Shaping a nanobody against a DUF3168 protein

A phenylalanine on a helix, just ahead of a proline-rich loop, is the lone aromatic residue at this site on a DUF3168 domain-containing protein from unclassified Caudoviricetes. All structures and binding effects described here are computed predictions, and none is an experimental finding.

Target sequence: MTDVIIVIQNAMAADSGILGLMGGEDRIYPIQAPDAPDYPYVVLTRISGMEETDFEGDTGTEEARVQIDCYALGYADMVELKDAVRDFMVQRPPPGPPCVIDMARCINDRDLANPGTERAGPRIRRRLLEFSVWTRRR

Starting nanobody: QVQLVETGGGLVQAGGSLRLSCATSGFDIWYAIGGWYRQAPGKERELVASIDLFGDTKYADSVKGRFTISRDNAKNTISLEMNSLKPDDTAVYYCNIREGGPGGEDNWGQGTQVTVSS

This is the structural model for those sequences.
């Protein structure tokens, strides 16, 4: 069974709008970006312990909490990436194997400061998005 | 084994129409970007049209309004409807499928010849 993060990673890399913002490159990283990444990029994290309800029946439905961090060198570029990522998540990819994303709802959208970047390095802008994602195995 | 097979090419008079089809096997195209490229003799391969997982499309300026790209995920196909063909459209047309995700690769078909006579 393919993890929800892998499903999101694969589908996001097939969104031409998001890829266009990344120079046509797949810069979508589970958990951690590589050292010295090219900007902009996205980091995907499954948040453990974020269960709200149990609708378990005969379909194998589950809820996951997914954090998506959008990084860019300028605030306007960060907002453009963040908006594209939010729209991708709420539009939901077409249903395909191995799982279906039934619902994704944005539950948090906030700026995060990066310590030290204003003094020595480029100004890196980070926007945190958090989603509640419902999945069903097909 | 991943395979892409183009069909629908051939010889057509200027002003005519052709429909190219790209059948894929060995993987599902659900999370992929599909595209058609063309290469005329002595020229570089150029993008003609692309379509992403949501159906959002891009077209080369030279074909806008005349060509339409489409996808059918259930049939694992990407198609290019070509109308109002011009001699300048003469080229080998290649299907391209770029899989999403890490290690995603461009997959190319063998190409199909389109020849537009004046």
């Amino acid at each position: 069974m393919t993890d929800v993060i892998i499903v999101i990673q694969n589908a996001m890399a097939a969104d031409s709008g998001i890829l266009g913002l990344m120079g046509g490159e797949d810069r979508i990283y589970p958990i951690q970006a590589p050292d010295a990444p090219d900007y902009p990029y996205v980091v995907l994290t499954r948040i453990s312990g974020m269960e709200e309800t149990d609708f378990e029946g005969d379909t194998g439905t589950e809820e996951a909490r997914v954090q998506i961090d959008c990084y860019a060198l300028g605030y306007a570029d960060m907002v453009e990436l963040k908006d594209a990522v939010r729209d991708f998540m709420v539009q939901r990819p077409p249903p395909g194997p191995p799982c279906v994303i039934d619902m994704a709802r944005c539950i948090n959208d906030r700026d995060l400061a990066n310590p030290g970047t204003e003094r020595a390095g480029p100004r890196i802008r980070r926007r945190l998005l958090e989603f509640s994602v419902w999945t069903r195995r097909r | 084994q991943v395979q892409l097979v183009e069909t629908g090419g051939g010889l057509v008079q200027a002003g005519g129409s052709l429909r190219l089809s790209c059948a894929t096997s060995g993987f599902d195209i659900w999370y992929a970007i599909g595209g058609w490229y063309r290469q005329a003799p002595g020229k570089e391969r150029e993008l003609v049209a692309s379509i992403d997982l949501f159906g959002d499309t891009k077209y080369a300026d030279s074909v806008k309004g005349r060509f339409t790209i489409s996808r059918d995920n259930a049939k694992n196909t990407i198609s290019l409807e070509m109308n109002s063909l011009k001699p300048d459209d003469t080229a080998v047309y290649y299907c391209n499928i770029r899989e999403g995700g890490p290690g995603g690769e461009d997959n190319w078909g063998q190409g199909t010849q389109v020849t537009v006579s004046s």

Numbering runs sequentially along each chain, without an antibody scheme. Each round makes substitutions in the working design, the best nanobody so far, within its binding loops CDR1, CDR2 and CDR3.

Round 1: what do D52T in CDR2 and G101F in CDR3 do?

Prediction: The pair is predicted to impair binding greatly and is dropped. Binder D52 hydrogen-bonds to the side chain and backbone of target S16, while G101 only grazes target Q9, N10, A13 and D26. The variant has no reliable placement on the target. Threonine may miss the S16 bonds, but neither substitution is tested alone.

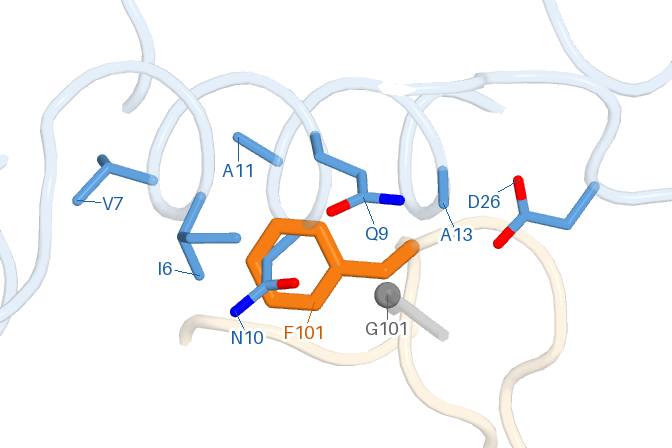
G101F overlaid on the earlier pose near target Q9, N10 and D26, with the old residue gray, the new one orange and the target blue. Here and below, any dashes link polar atoms that lie close in one sampled model; some don't hold up in repeat predictions, and the text doesn't count them.

Round 2: how do W30Y, L53S and G103D fare?

Prediction: They are expected to impair binding severely, so the starting design stays. W30 in CDR1 lies against the target loop from P94 to P97, L53 in CDR2 meets target A11, A14, D15 and P94, and G103 in CDR3 has no steady partner. No convincing complex emerges, perhaps because tyrosine and serine offer less nonpolar surface.

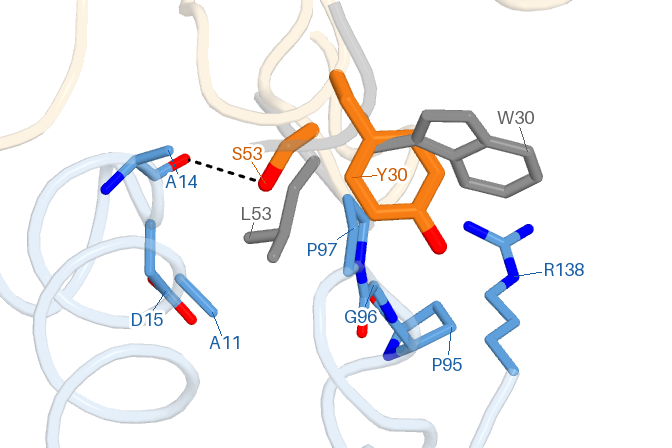
L53S and W30Y with target A11, A14, D15 and P95 to P97.

Round 3: what follows from K58F and G101L?

Prediction: These are predicted to impair binding and are not kept. In CDR2, K58 brushes target S16, whereas phenylalanine finds no lasting contact. L101 settles against target N10, which glycine only skimmed. That added contact does not explain the decline.

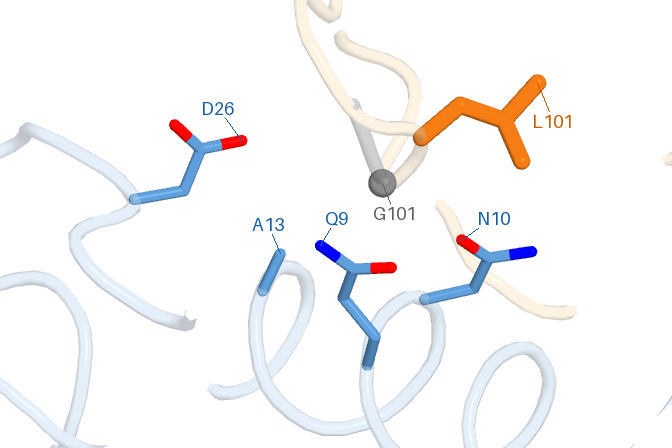
G101L beside target Q9, N10, A13 and D26.

Round 4: what about F54N with G100R?

Prediction: Modelled binding is greatly impaired, and the working design stands. F54 in CDR2 rests against target D15, F88, Q91, R92 and P93, while G100 in CDR3 lightly touches target N10 and A13. The variant cannot be placed with confidence. Losing an aromatic ring beside target F88 is one plausible cause.

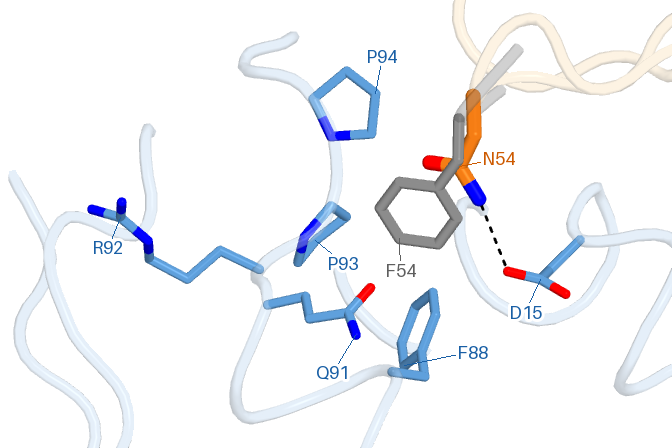
F54N among target D15, F88 and Q91 to P94.

Round 5: how does the design respond to Y31F and G100N?

Prediction: The two are predicted to impair binding sharply and are set aside. Y31 in CDR1 leans on target helix residues V7, N10 and A11. Phenylalanine removes its hydroxyl, and asparagine replaces a flexible glycine near the same helix. With no dependable pose, the cause remains open.

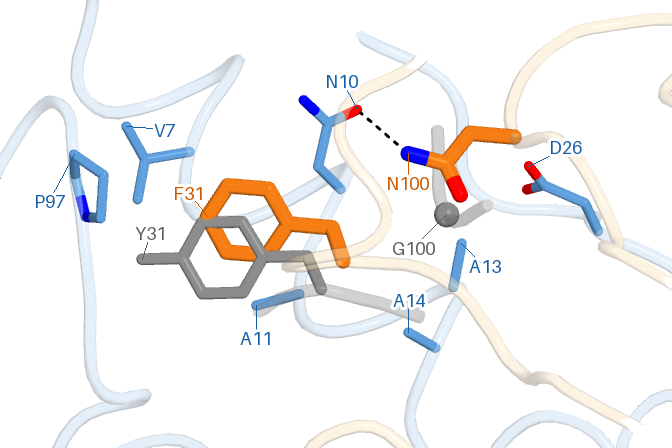
Y31F and G100N near target V7, N10, A11 and A13.

Round 6: what comes of L53A, R98K and G101F?

Prediction: Together they are predicted to improve binding, and all enter the working design. A53 keeps the backbone hydrogen bond and packing with target A14 but gives up leucine's other contacts. Neighbouring F54 gains target A11, A14 and P95, suggesting that alanine makes room for the ring, while binder I33 loses target S16.

In CDR3, K98 loses arginine's hydrogen bond to the target G24 backbone and just reaches target D26, and F101 rests on target N10. The credit cannot be divided, but tolerance of G101F here points to D52T as the likelier problem in round 1.

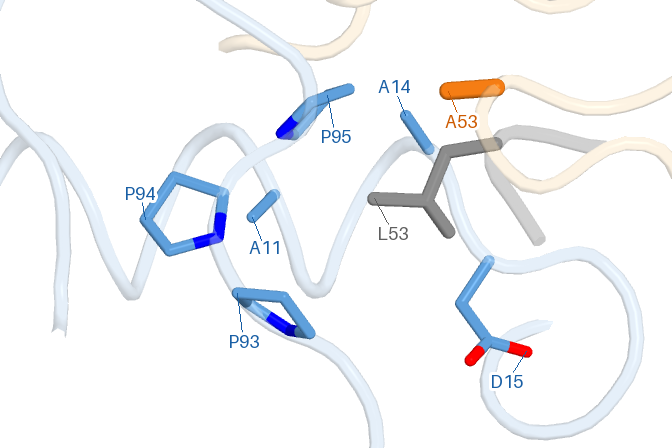
L53A with target A11, A14, D15 and P93 to P95.

Round 7: what is the effect of W30Q, Y31L and F101L?

Prediction: They are expected to impair binding heavily and are discarded. W30 covers target P95 to P97. Y31 now lies between the target's helix and proline loop, hydrogen-bonding to the backbone of target G96 and P97, which leucine's side chain cannot do. With these rings gone, along with the one on target N10, no clear binding mode remains.

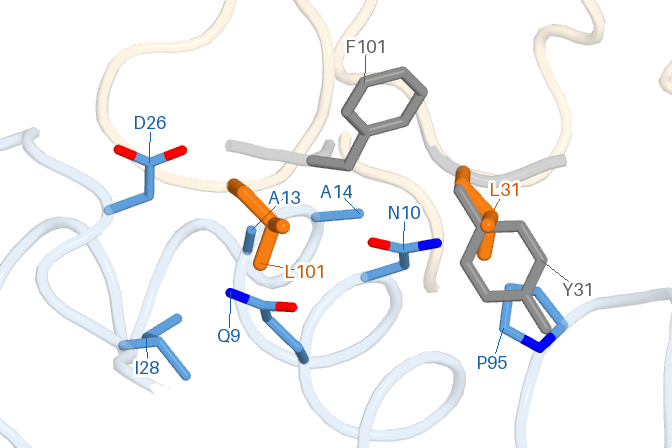
Y31L and F101L overlaid on the earlier pose near target N10, A14 and P95.

Round 8: what happens with F54Y and K98L?

Prediction: Computed binding is essentially unchanged, and neither is adopted. Y54 retains target D15, F88, R92 and P95 and adds a hydrogen bond to the target P93 backbone, but loses target A11 and A14. L98 has no steady contact, and binder F101 and P102 come away from target N10 and Q9. Gains and losses may cancel.

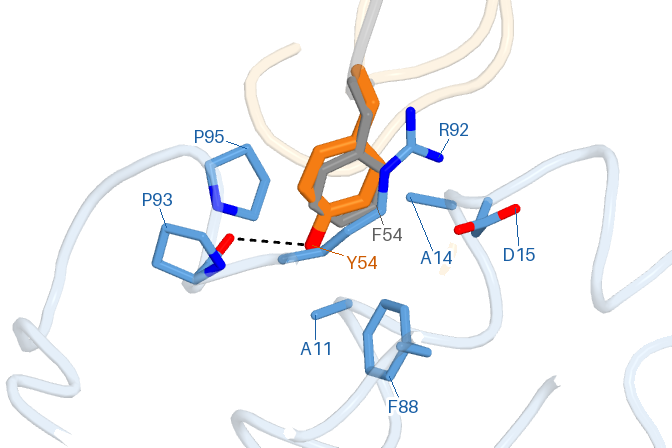
F54Y among target D15, F88, R92, P93 and P95.

Round 9: where do W30F and P102F lead?

Prediction: This pair is predicted to impair binding greatly, leaving the working design as it is. Phenylalanine offers a smaller face than tryptophan to target P95 to P97, and in CDR3 it replaces a rigid proline lying against target Q9. Either change could account for the lack of a reliable pose.

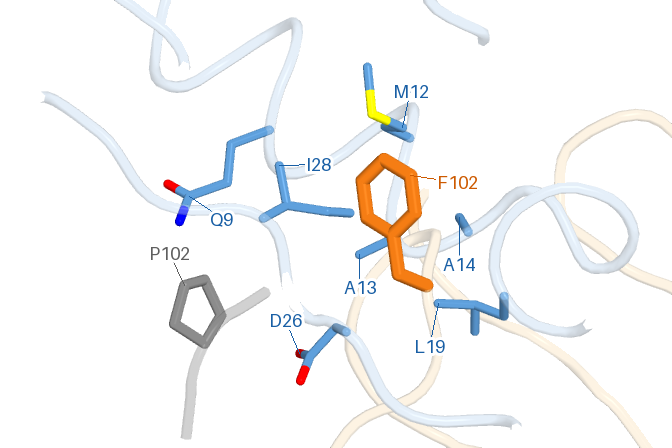
P102F overlaid on the earlier pose near target Q9, M12, A13 and D26.

Round 10: how do G100R and P102L fare?

Prediction: They are predicted to improve binding and are carried forward. Where glycine made only glancing contact, R100 lies along target Q9, N10, A13 and D26, hydrogen-bonding to Q9 and N10 and forming a salt bridge with D26. L102 gives up proline's contact with target Q9. A long, positive side chain suits this polar, acidic patch, though the gain belongs to the pair. In hindsight, F54N looks the likelier culprit in round 4.

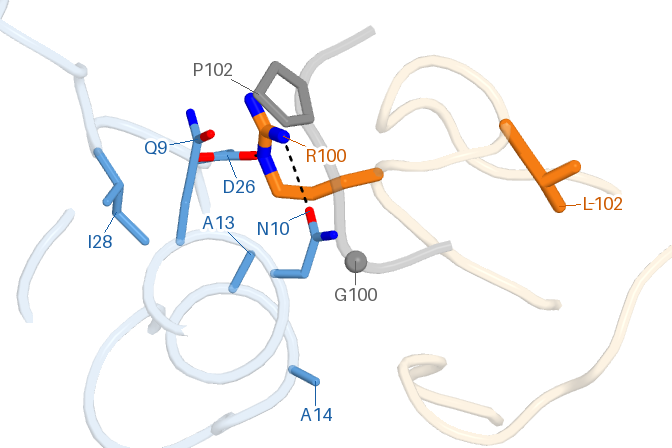
G100R and P102L beside target Q9, N10, A13 and D26.

Round 11: what do Y31N and F54S do?

Prediction: Binding is severely impaired in the model, and both are rejected. Y31 spans target N10, A11 and the proline loop, while F54 fills the space among target A11, A14, D15, F88, R92 and P95. Small polar side chains probably cannot cover these surfaces, and the variant finds no convincing position.

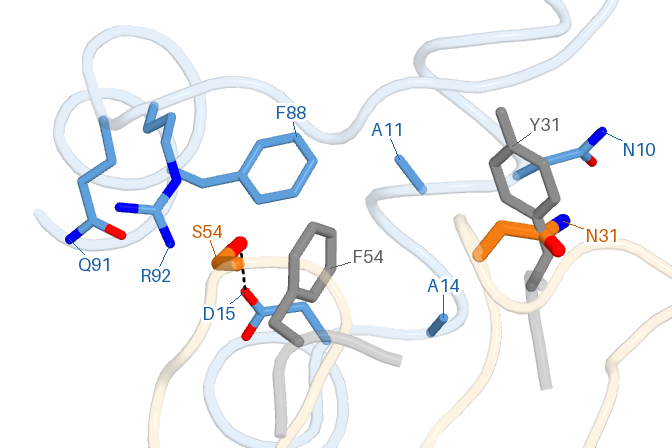
Y31N and F54S with target N10, A11, A14, F88 and R92.

Round 12: what about D52F with D56W?

Prediction: These are expected to impair binding strongly and are not retained. D52 hydrogen-bonds to target S16, and D56, also in CDR2, forms a salt bridge with target R92. Bulky aromatic groups remove both carboxylates and may crowd the interface, which could explain why placement becomes uncertain.

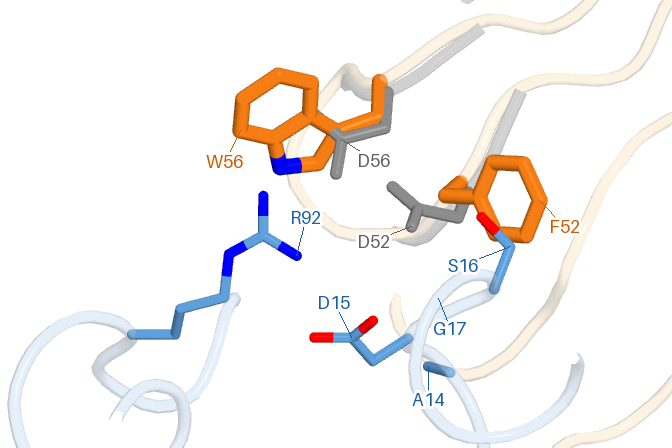
D52F and D56W overlaid on the earlier pose near target D15, S16 and R92.

Round 13: what follows from F101R and G103D?

Prediction: The pair is predicted to improve binding and joins the working design. R101 rests on target N10 as phenylalanine did, and D103, like glycine, has no steady target partner. The contacts do not explain the gain. G103D's acceptance here does suggest that W30Y or L53S caused the trouble in round 2.

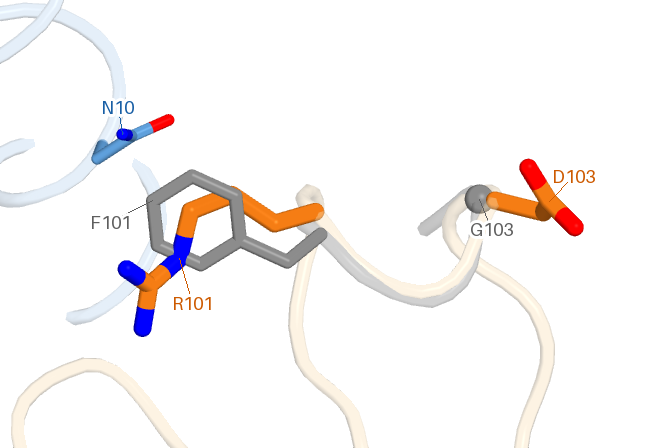
F101R and G103D with target N10.

Round 14: how does the design respond to D52E and D56E?

Prediction: They are predicted to impair binding greatly, so both aspartates stay. Glutamate keeps the charge but adds a methylene, and no trustworthy complex results. The hydrogen bonds to target S16, the salt bridge to target R92, or both may depend on aspartate's shorter reach.

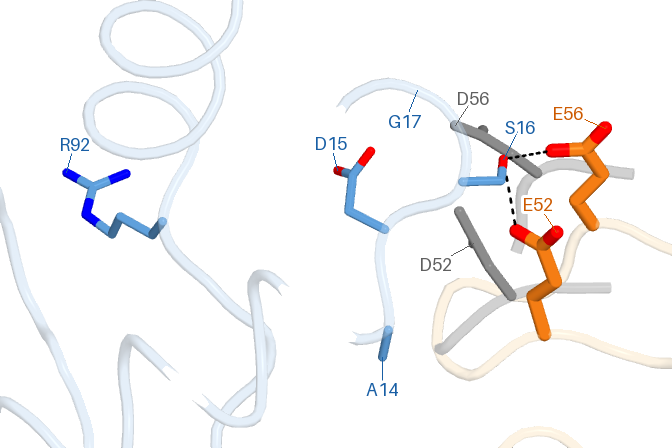
D52E and D56E near target D15, S16 and R92.

Round 15: what comes of A53F and R101L?

Prediction: Modelled binding is sharply impaired, and neither is kept. A53 sits close to target A14, backbone bonded to backbone, where a phenyl ring might crowd the target or binder F54. Leucine also removes the charge beside target N10. The variant's pose is too uncertain to separate these effects.

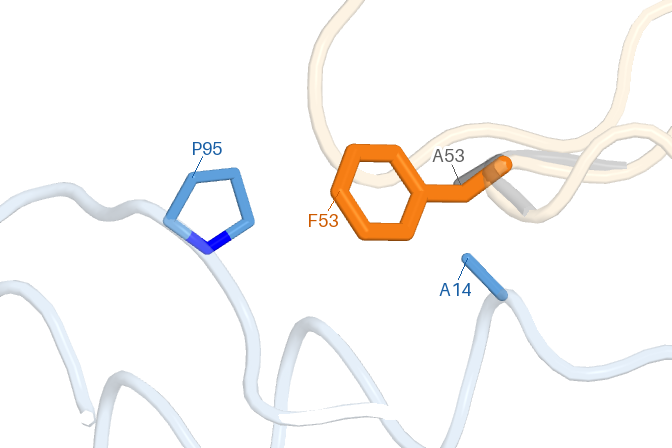
A53F with target A14 and P95.

Round 16: what is the effect of A53K and F54E?

Prediction: The two are expected to impair binding severely and are dropped. Lysine puts a long, charged chain beside target A14. Glutamate replaces the ring against target F88 with a negative charge near target D15, a likely penalty despite nearby target R92. No reliable binding mode is found.

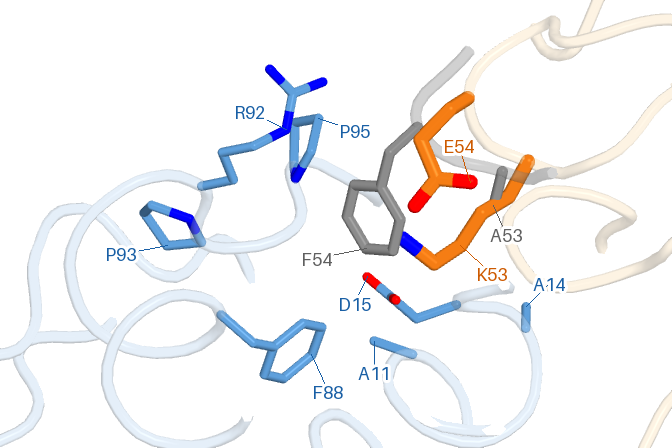
F54E and A53K among target A14, D15, F88 and R92.

Round 17: what happens with Y31H, D52W and R101D?

Prediction: They are predicted to impair binding greatly, and the working design is unchanged. Histidine probably falls short of tyrosine's bonds to the target G96 and P97 backbone, tryptophan removes the carboxylate holding target S16, and aspartate reverses the charge beside target N10. The variant cannot be confidently placed, and no single cause is isolated.

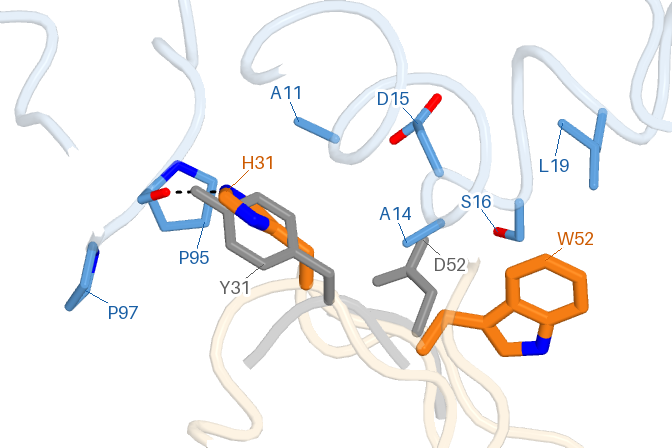
Y31H and D52W near target A11, D15, S16, P95 and P97.

The best design overall comes from round 13. It carries L53A, R98K, G100R, G101R, P102L and G103D, has a confidently modelled interface, and is predicted to bind far better than the start.

Final sequence: QVQLVETGGGLVQAGGSLRLSCATSGFDIWYAIGGWYRQAPGKERELVASIDAFGDTKYADSVKGRFTISRDNAKNTISLEMNSLKPDDTAVYYCNIKERRLDGEDNWGQGTQVTVSS

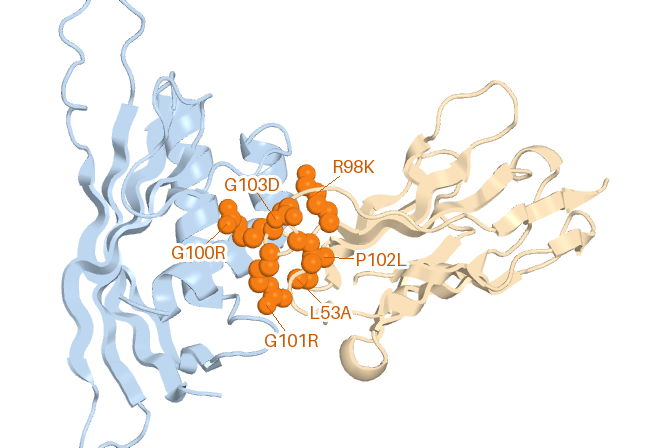
The whole final complex, with the target pale blue, the binder pale orange and side chains that differ from the start as orange spheres.

What does this target want from a binder? The predictions favor an aromatic core: W30 on target P95 to P97, Y31 linking the target helix to the G96 and P97 backbone, and F54 beside target F88, where tyrosine also appears tolerated. Binder I33 and a small A53 lie against target A14.

Around that core they favor well-placed polar groups: D52 bonded to target S16 despite the like charge of nearby target D15, D56 paired with target R92, and R100 reaching along the helix to target D26. Binder position 101 accepts phenylalanine or arginine against target N10.

Because substitutions always come in groups, each preference is an inference. The predictions argue against shrinking the side chains at binder positions 30 and 31, putting small polar or charged residues at 54, introducing phenylalanine or lysine at 53, and replacing the aspartate pair at 52 and 56, even with glutamates.